User: A tryptophan in a surface loop is the most distinctive residue of this site on NrdH-redoxin. These are the target and a starting antibody Fv.

Target: MHQIQLLVRKDCHLCHAARATVAEVTSRLNMEFSELDIDEHPELLSKHHEEVPVLFIDGQVRDFWTIDPQRLERLLSN

Starting Fv: VH: QVQLVQSGAEVKKPGASVKVSCKAFGYTFTSYSMHWVRQAPGQGLEWVGWIKPYSGGTNYAQKFQGRVTMTRDTSISTAYMELSRLRSDDTAVYYCARHRSDSGNLDIWGQGTMVTVSS VL: DIQMTQSPSSVSASVGDRVTIACRASESVFKNLNWYQQRPGKAPQLLIYAADELESGVPSRFSGSGSGTDFTLTINSLQPEDFATYYCQQLSNRKLTFGGGTKLEIK

Computed backbone of the complex, before any changes:
């Protein structure tokens, strides 16, 4: 069981694409993911504001800007 | 006014190194990744790599692995690209450009630095 | 890695013409396709981002369209200052890729 979180921002076209990729992969693997709006989390904003979207798996940054669906599937098959 | 100002033109011999600077004005330097893009005479745009000024993290195009080093000095809002073991086909204009993450675009470009490698 | 193919490599047109330039990605980039204009002797400038959003200060005669793999840049009523080379670009796997460029020449 993995904790999968996608850190996003409003008006972010990369975030839209990343969301679509993460949703497709997690749906195929019967897993869930959650989203965090960076503008609602000051400590995350200070660290990550221009690398959104950020993919966290089990609390660790695993990808940013774009998400490779095959790499994501491999990381989740740990 | 947001702008990127690059160092002046360089003439180098094969085998030498060159270090190009890119100073940022009018925005928080550590908030945006910086790309380097080159253009040989009469050719298209070729991505060299990027640096994250906050962390110093880098990513280089495979073609330049082992020959390029990107650094920055955050105290003077300046990014650097150093290319070593120069050869004549490294002759190009080298641009720095600011990454804007909304669509992964390059919204502000430096004026370019001509690097000429000739024997 | 995603390959970007631009067509045509060059086009000649007259002032007032409508010009369309194509860009194809080898894999879906959703709408994350950006266009640049480079006038002779100048740095490139961002023209259109996210397939169809005009960058601030860009004249409305420029428009972009597409999603997925197929994108177009259209210039309505071509002006003399539009004589330039146009590049598409995408970001994937933390790497940028540019198209080969389209040189627009005025007859």
């Amino acid at each position: 069981m993995h904790q999968i979180q996608l850190l996003v921002r409003k008006d972010c076209h990369l975030c839209h694409a990343a969301r679509a990729t993460v949703a497709e992969v997690t749906s195929r693997l019967n897993m869930e993911f959650s989203e965090l709006d960076i503008d609602e989390h000051p400590e995350l904003l200070s660290k990550h504001h221009e690398e959104v979207p950020v993919l966290f798996i089990d609390g660790q940054v695993r990808d940013f800007w774009t998400i490779d669906p095959q790499r994501l599937e491999r990381l989740l098959s740990n | 006014q947001v702008q990127l100002v690059q160092s002046g033109a360089e003439v180098k011999k094969p085998g030498a190194s060159v270090k190009v600077s890119c100073k940022a004005f009018g925005y928080t330097f550590t908030s945006y990744s910086m790309h380097w893009v080159r253009q040989a005479p009469g050719q298209g745009l070729e991505w060299v790599g990027w640096i994250k000024p906050y962390s110093g993290g880098t990513n280089y195009a495979q073609k330049f692995q082992g020959r390029v080093t990107m650094t920055r000095d955050t105290s003077i809002s300046t990014a650097y690209m150093e290319l070593s073991r120069l050869r004549s086909d490294d002759t190009a204009v080298y641009y720095c450009a600011r990454h804007r993450s909304d669509s992964g675009n390059l919204d502000i470009w430096g004026q370019g630095t001509m690097v000429t490698v000739s024997s | 890695d995603i390959q970007m193919t631009q067509s045509p490599s060059s086009v000649s047109a007259s002032v007032g013409d409508r010009v369309t330039i194509a860009c194809r990605a080898s894999e879906s980039v959703f709408k994350n396709l950006n266009w640049y204009q480079q006038r002779p002797g100048k740095a490139p400038q961002l023209l259109i981002y996210a397939a169809d959003e005009l960058e601030s200060g860009v004249p409305s005669r420029f428009s972009g369209s597409g999603s997925g793999t197929d994108f177009t840049l259209t210039i309505n009523s071509l002006q003399p200052e539009d004589f330039a080379t146009y590049y598409c670009q995408q970001l994937s796997n933390r790497k940028l890729t540019f198209g080969g460029g389209t040189k627009l020449e005025i007859k």

How do they meet?

Advisor: The structures and binding outcomes discussed here are all computed predictions, with nothing measured. H: and L: mark the antibody's heavy and light chains, each numbered sequentially, and unprefixed residues are the target's.

That tryptophan, Trp65, lies against H:Ser33, H:Trp50, H:His99 and L:Leu91. CDR-H3 and CDR-L1 meet the helix carrying His13 and Leu14.

User: H:Gly104 grazes Leu14, while L:Asn32 rests against His13 and Leu14 and hydrogen-bonds to their backbone. What do H:G104F and L:N32D do?

Advisor: Predicted affinity is far lower, and the variant has no reliable placement. There are no new contacts to interpret, though a bulky ring and a partly buried charge may be hard to accommodate beside Leu14. The parent sequence, meaning the best so far, changes only when a variant improves on it.

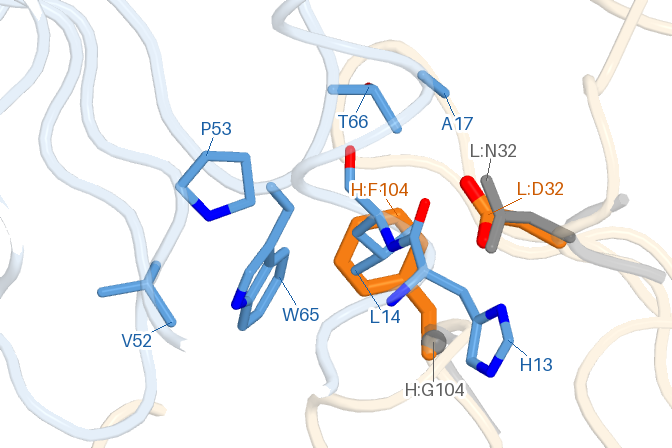
L:N32D and H:G104F laid onto the earlier pose near His13, Leu14 and Trp65, with old side chains gray, new ones orange and target residues blue. Only one of the repeated predictions is pictured each time, with dashes for its possible hydrogen bonds; the text goes by what most predictions agree on, which may be fewer bonds.

User: H:Asp102 bonds backbone to backbone with His13 and Leu14. L:Arg94 forms a salt bridge with Asp63, touches Phe64 and sits near the like-charged Arg71. What about H:D102E with L:R94H?

Advisor: Predicted binding is essentially unchanged. H:Glu102 keeps the backbone bonds, touches Cys12 and pairs with Arg9, while L:His94 holds Asp63 by a hydrogen bond. The salt bridge gained may offset the one lost.

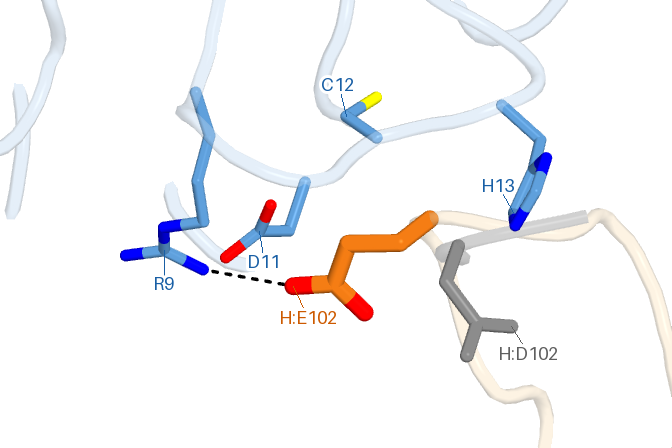
H:D102E beside Arg9, Cys12 and His13.

User: H:Ser31 brushes His49 and Glu50, and H:Ser33 leans on Trp65. How do H:S31D and H:S33P fare?

Advisor: The modelled interface deteriorates sharply. The antibody docks differently, with H:Asp31 pairing with Arg62 and Arg71 and H:Pro33 against Phe64. The new salt bridges apparently cannot make up for losing the original arrangement.

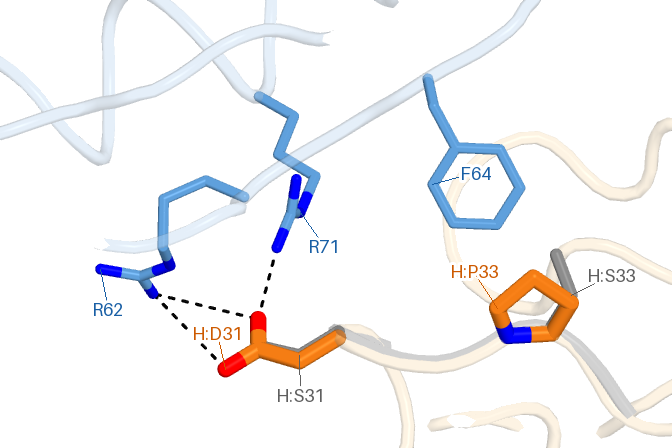
H:S31D and H:S33P near Arg62, Phe64 and Arg71, with the old binder laid onto the new pose.

User: H:Trp50 lies against Phe64 and Trp65, and H:Asp102 holds the helix backbone. What follows from H:W50I and H:D102H?

Advisor: The pair is expected to reduce affinity greatly, and no dependable complex emerges. Isoleucine may be a poor substitute for a broad ring against aromatic neighbours, but the mutations cannot be judged separately.

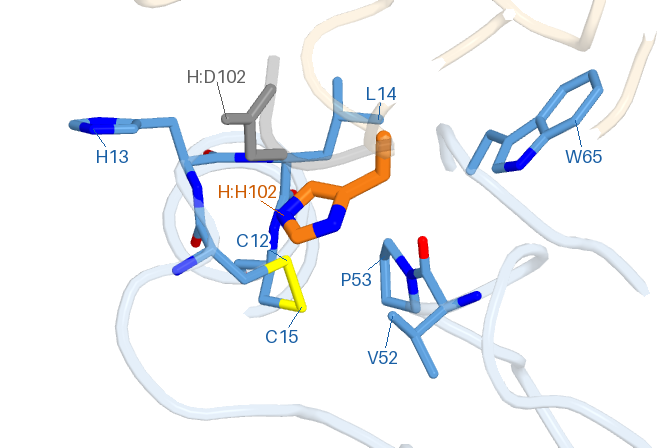
H:D102H laid onto the earlier pose near Cys12, His13 and Leu14.

User: H:Lys52 makes a salt bridge with Glu51 and touches Phe64, while H:Pro53 has no lasting contact. And H:K52L with H:P53S?

Advisor: Predicted affinity is higher, and this becomes the parent sequence. H:Leu52 nestles against Glu50, Glu51 and Trp65, and the backbones of H:Ser53 and H:Tyr54 hydrogen-bond to Glu50. Elsewhere, H:Asp102 reaches Cys12 and L:Tyr49 meets His13. Replacing proline frees a backbone NH, which, together with leucine's packing, plausibly outweighs the lost salt bridge.

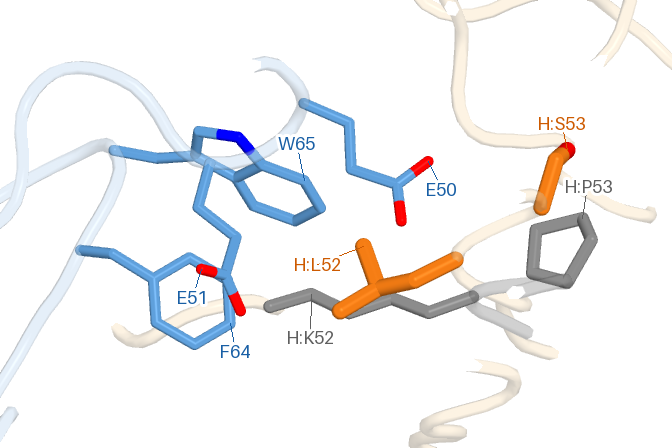
H:K52L and H:P53S beside Glu50, Glu51, Phe64 and Trp65.

User: H:Leu52 now contacts Glu50, Glu51 and Trp65, and H:Ser101 skims Leu14, His49, Glu50, Val52 and Trp65. What of H:L52K plus H:S101L?

Advisor: This variant is predicted to weaken binding substantially. H:Lys52 regains the Glu51 salt bridge but trades Trp65 for Phe64, and H:Leu101 settles only on Glu50. Losing leucine's cover of Trp65 may matter, although neither mutation is isolated.

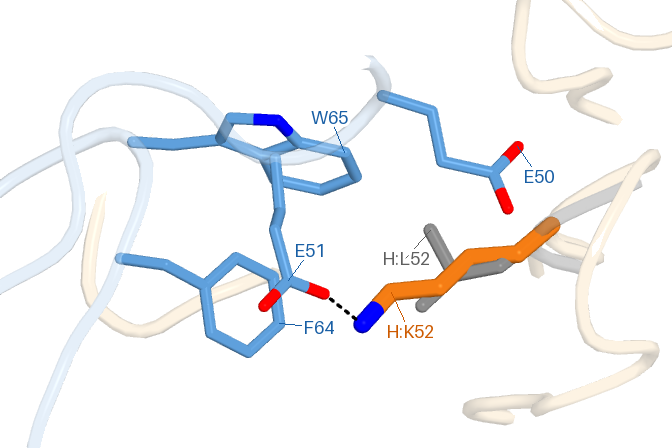
H:L52K among Glu50, Glu51, Phe64 and Trp65.

User: Suppose that same leucine changes through H:L52I, alongside L:S92M at a serine that grazes Thr66?

Advisor: Predicted binding is greatly reduced. H:Ile52 touches Glu50, Phe64 and Trp65 but not Glu51, L:Met92 presses on Thr66, and L:Phe30 loses Ala17. The altered shapes may nudge the antibody out of register.

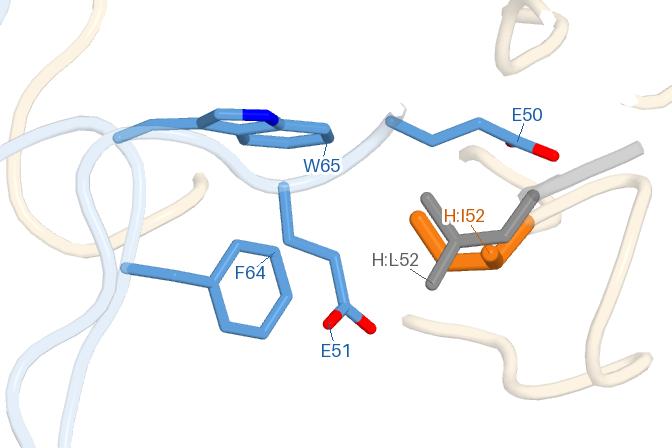
H:L52I next to Glu50, Glu51, Phe64 and Trp65.

User: L:Ser92 only brushes Thr66, whereas the backbone of L:Asn93 hydrogen-bonds to it. What happens with L:S92R and L:N93T?

Advisor: Expected affinity falls steeply, with no trustworthy docking. A long arginine or a branched threonine might distort CDR-L3 beside Thr66, but no contacts are available to confirm that.

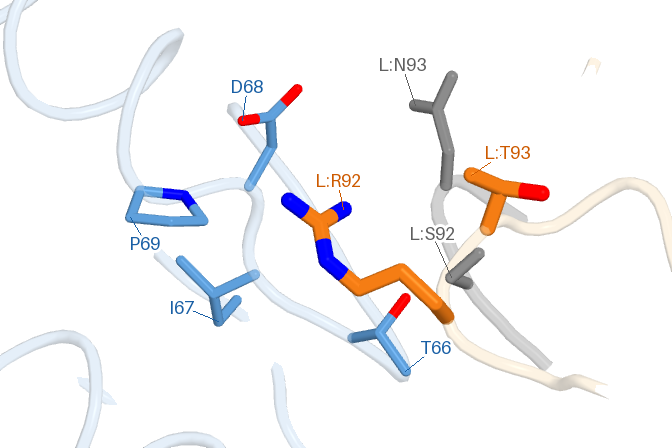
L:S92R and L:N93T near Thr66, Ile67 and Asp68.

User: In this parent sequence, L:Asn32 rests on Leu14 and L:Leu91 on Trp65. How about L:N32G and L:L91I?

Advisor: The modelled interface deteriorates badly. L:Ile91 still meets Trp65, but L:Gly32 makes no consistent contact. Removing that side chain probably leaves a gap over Leu14, though isoleucine may also contribute.

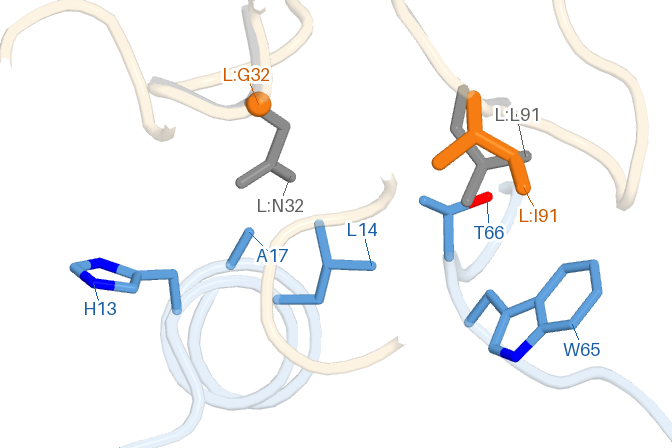
L:L91I and L:N32G facing His13, Leu14 and Trp65.

User: H:Tyr54 lies on His49 and bonds to Glu50 through its backbone. What if H:Y54P joins L:S92R, at the serine skimming Thr66?

Advisor: Predicted affinity is much lower. L:Arg92 hardly reaches Thr66, H:Pro54 has no stable contact, and H:Leu52 and H:Ser53 lose Glu50. Proline lacks a backbone NH, so it likely disrupts the loop's hold on that carboxylate. New Glu50 contacts from H:Tyr32 and H:Ser101 do not appear to compensate.

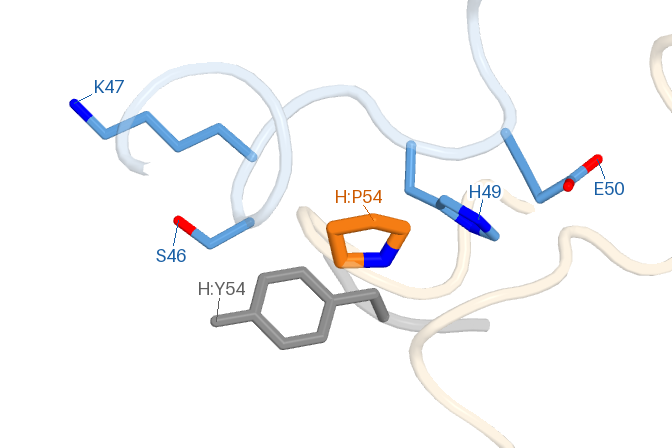
H:Y54P beside Ser46, His49 and Glu50.

User: H:Tyr32 grazes Glu50, while H:Asp102 touches Cys12 and bonds to the His13 and Leu14 backbone. What do H:Y32F and H:D102P give?

Advisor: They are predicted to weaken binding severely. H:Phe32 still just brushes Glu50, while H:Pro102 keeps only the Leu14 bond. Proline's rigid ring may stop CDR-H3 from fitting the end of the helix.

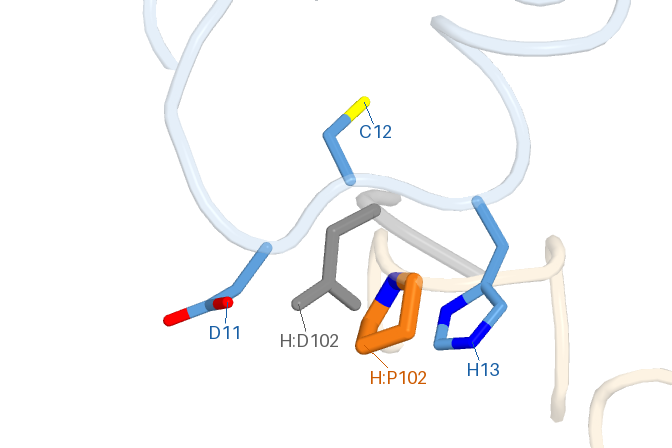
H:D102P near Asp11, Cys12 and His13.

User: H:Ser101 sits loosely among Leu14, His49, Glu50, Val52 and Trp65, and L:Asn32 touches Leu14. What about H:S101L with L:N32L?

Advisor: The modelled interface improves, making this the parent sequence. H:Leu101 fits against Glu50, Val52 and Trp65, and L:Leu32 covers His13, Leu14 and Ala17. L:Arg94 gains Trp65, though H:Asp102 loses Cys12 and L:Tyr49 loses His13.

Burying more nonpolar surface is the likely benefit. H:S101L also appears in the unfavorable variant with H:L52K, so it does not guarantee a gain by itself.

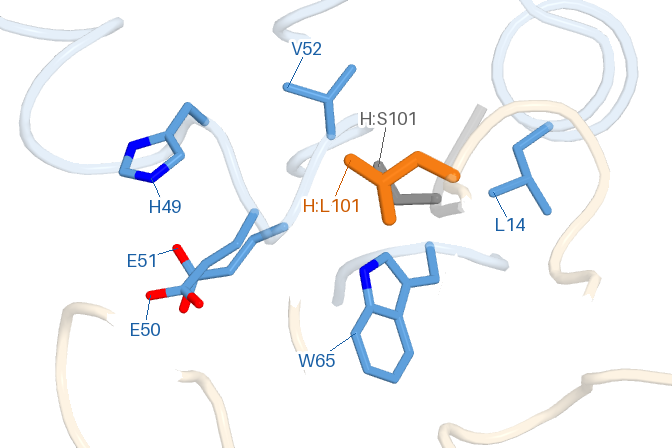
H:S101L among Leu14, Glu50, Val52 and Trp65.

User: H:Tyr32 has only a glancing contact with Glu50, as H:Gly104 has with Leu14. How do H:Y32Q and H:G104T compare?

Advisor: Predicted binding is reduced. H:Gln32 stays marginal and H:Thr104 meets Leu14, but H:Leu101 loses Glu50 and Trp65, and H:Asp102 loses its backbone bond to His13. As with phenylalanine earlier, a side chain in place of this glycine may displace CDR-H3.

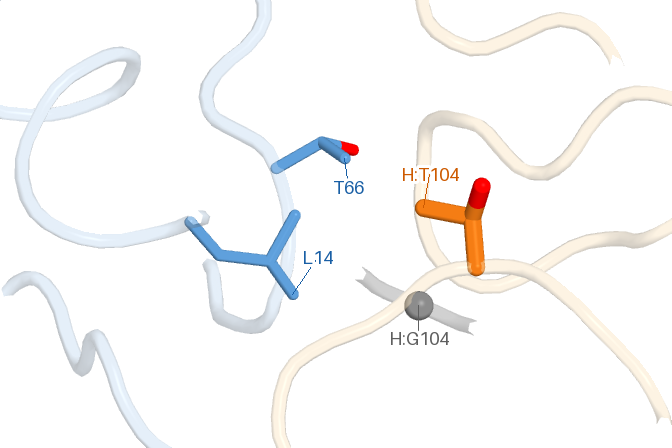
H:G104T beside Leu14 and Thr66.

User: H:Asp102 now adds side-chain hydrogen bonds with His13 to its backbone bonds, and L:Leu32 covers His13, Leu14 and Ala17. What comes of H:D102Q and L:L32I?

Advisor: They are expected to reduce affinity. L:Ile32 keeps the same partners. H:Gln102 retains the backbone bonds and reaches Arg9 and Cys12, but lacks the side-chain bonds to His13. That loss, plus H:Leu101 and L:Arg94 slipping off Trp65, may explain the decline.

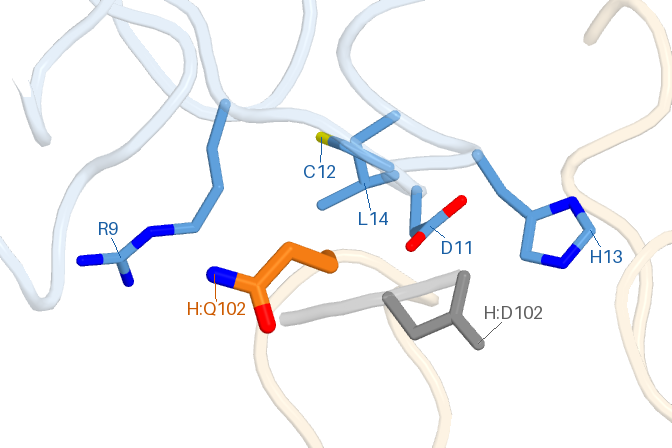
H:D102Q near Arg9, Cys12, His13 and Leu14.

User: H:Tyr54 rests on His49 and Glu50, with its backbone bonded to the latter, and L:Phe30 touches Ala17. And H:Y54K with L:F30Q?

Advisor: Predicted affinity is about the same, so the parent sequence stays. H:Lys54 keeps His49 and the Glu50 bond, and adds a bond to the Ser46 backbone. L:Gln30 stays on Ala17, bonding to its backbone and to Thr21. Polar contacts seem able to stand in for these rings.

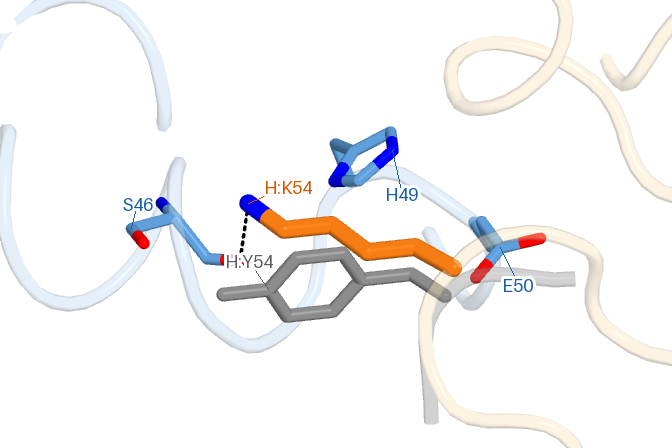
H:Y54K alongside Ser46, His49 and Glu50.

User: L:Ala50 sits against His13, and L:Leu91 against Trp65. What is the effect of L:A50Q and L:L91I?

Advisor: Predicted affinity is lower. L:Gln50 keeps His13, but L:Ile91 shifts to Thr66, H:Leu101 loses Glu50 and Trp65, and L:Leu32 loses His13. Despite new contacts from H:Ser33 and H:Leu52, the central packing seems to loosen. Both variants containing L:L91I fare poorly, though neither isolates it.

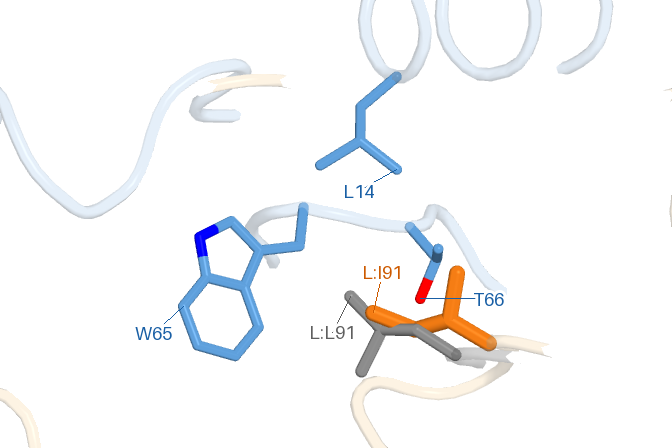
L:L91I near Leu14, Trp65 and Thr66.

User: H:Ser53 and H:Ser55 both bond to Glu50 through their backbones. What about H:S53A and H:S55T?

Advisor: Predicted binding hardly moves, and neither mutation is kept. H:Ala53 preserves its bond, suggesting the serine hydroxyl is dispensable there. H:Thr55 merely skims Lys47 and Glu50, with no evident cost for the lost bond.

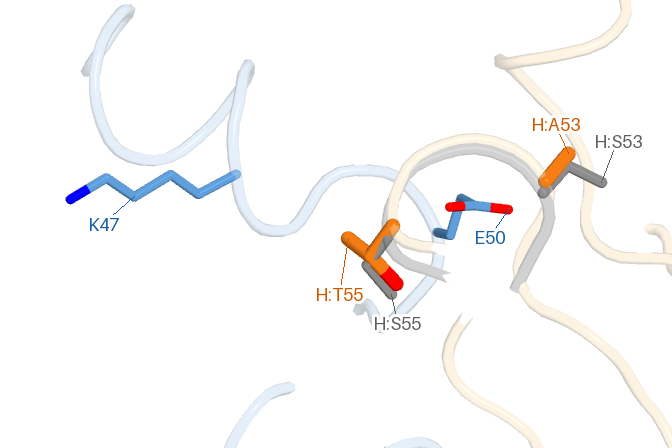
H:S53A and H:S55T beside Lys47 and Glu50.

User: L:Leu32 spans His13, Leu14 and Ala17, and L:Leu91 adjoins Trp65. How do L:L32T and L:L91H do?

Advisor: The pair is predicted to weaken binding drastically, leaving no credible placement. More polar side chains probably suit this nonpolar patch poorly.

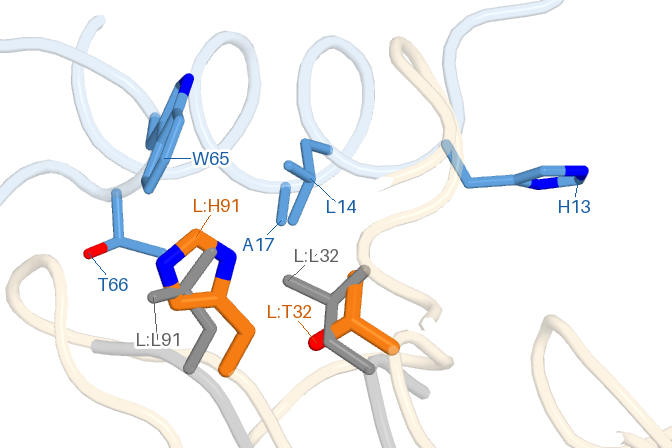
L:L32T and L:L91H near His13, Leu14, Ala17 and Trp65.

User: Which design is best overall, and what does this target want?

Advisor: The best carries H:K52L, H:P53S, H:S101L and L:N32L. Its interface is modelled with confidence, and predicted binding is much improved over the start.

Final Fv: VH: QVQLVQSGAEVKKPGASVKVSCKAFGYTFTSYSMHWVRQAPGQGLEWVGWILSYSGGTNYAQKFQGRVTMTRDTSISTAYMELSRLRSDDTAVYYCARHRLDSGNLDIWGQGTMVTVSS VL: DIQMTQSPSSVSASVGDRVTIACRASESVFKLLNWYQQRPGKAPQLLIYAADELESGVPSRFSGSGSGTDFTLTINSLQPEDFATYYCQQLSNRKLTFGGGTKLEIK

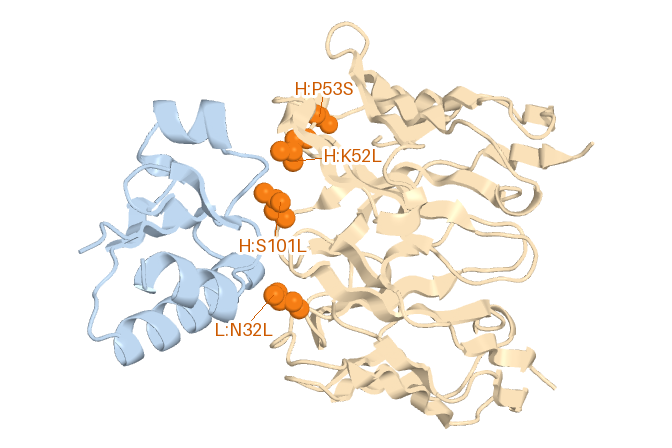
The final complex, with the target pale blue, the binder pale orange and side chains that differ from the start as orange spheres.

Because the mutations come in pairs, individual preferences are inferences. The predictions favor enclosing Trp65 with the rings of H:Trp50 and H:His99 and the nonpolar H:Leu52, H:Leu101 and L:Leu91, while L:Leu32 covers the helix around Leu14.

They also favor polar anchors around that core: the CDR-H2 backbone on Glu50, the short H:Asp102 on His13 and Leu14, the L:Asn93 backbone on Thr66, and a partner for Asp63 such as L:Arg94. Side chains at H:Ser53, H:Tyr54, H:Ser55 and L:Phe30 appear to have some latitude.

They disfavor proline where the backbone anchors the target, added bulk at H:Gly104 or L:Ser92, and swapping the core leucines for polar residues or even isoleucine. An extra salt bridge is not expected to repay disturbed packing.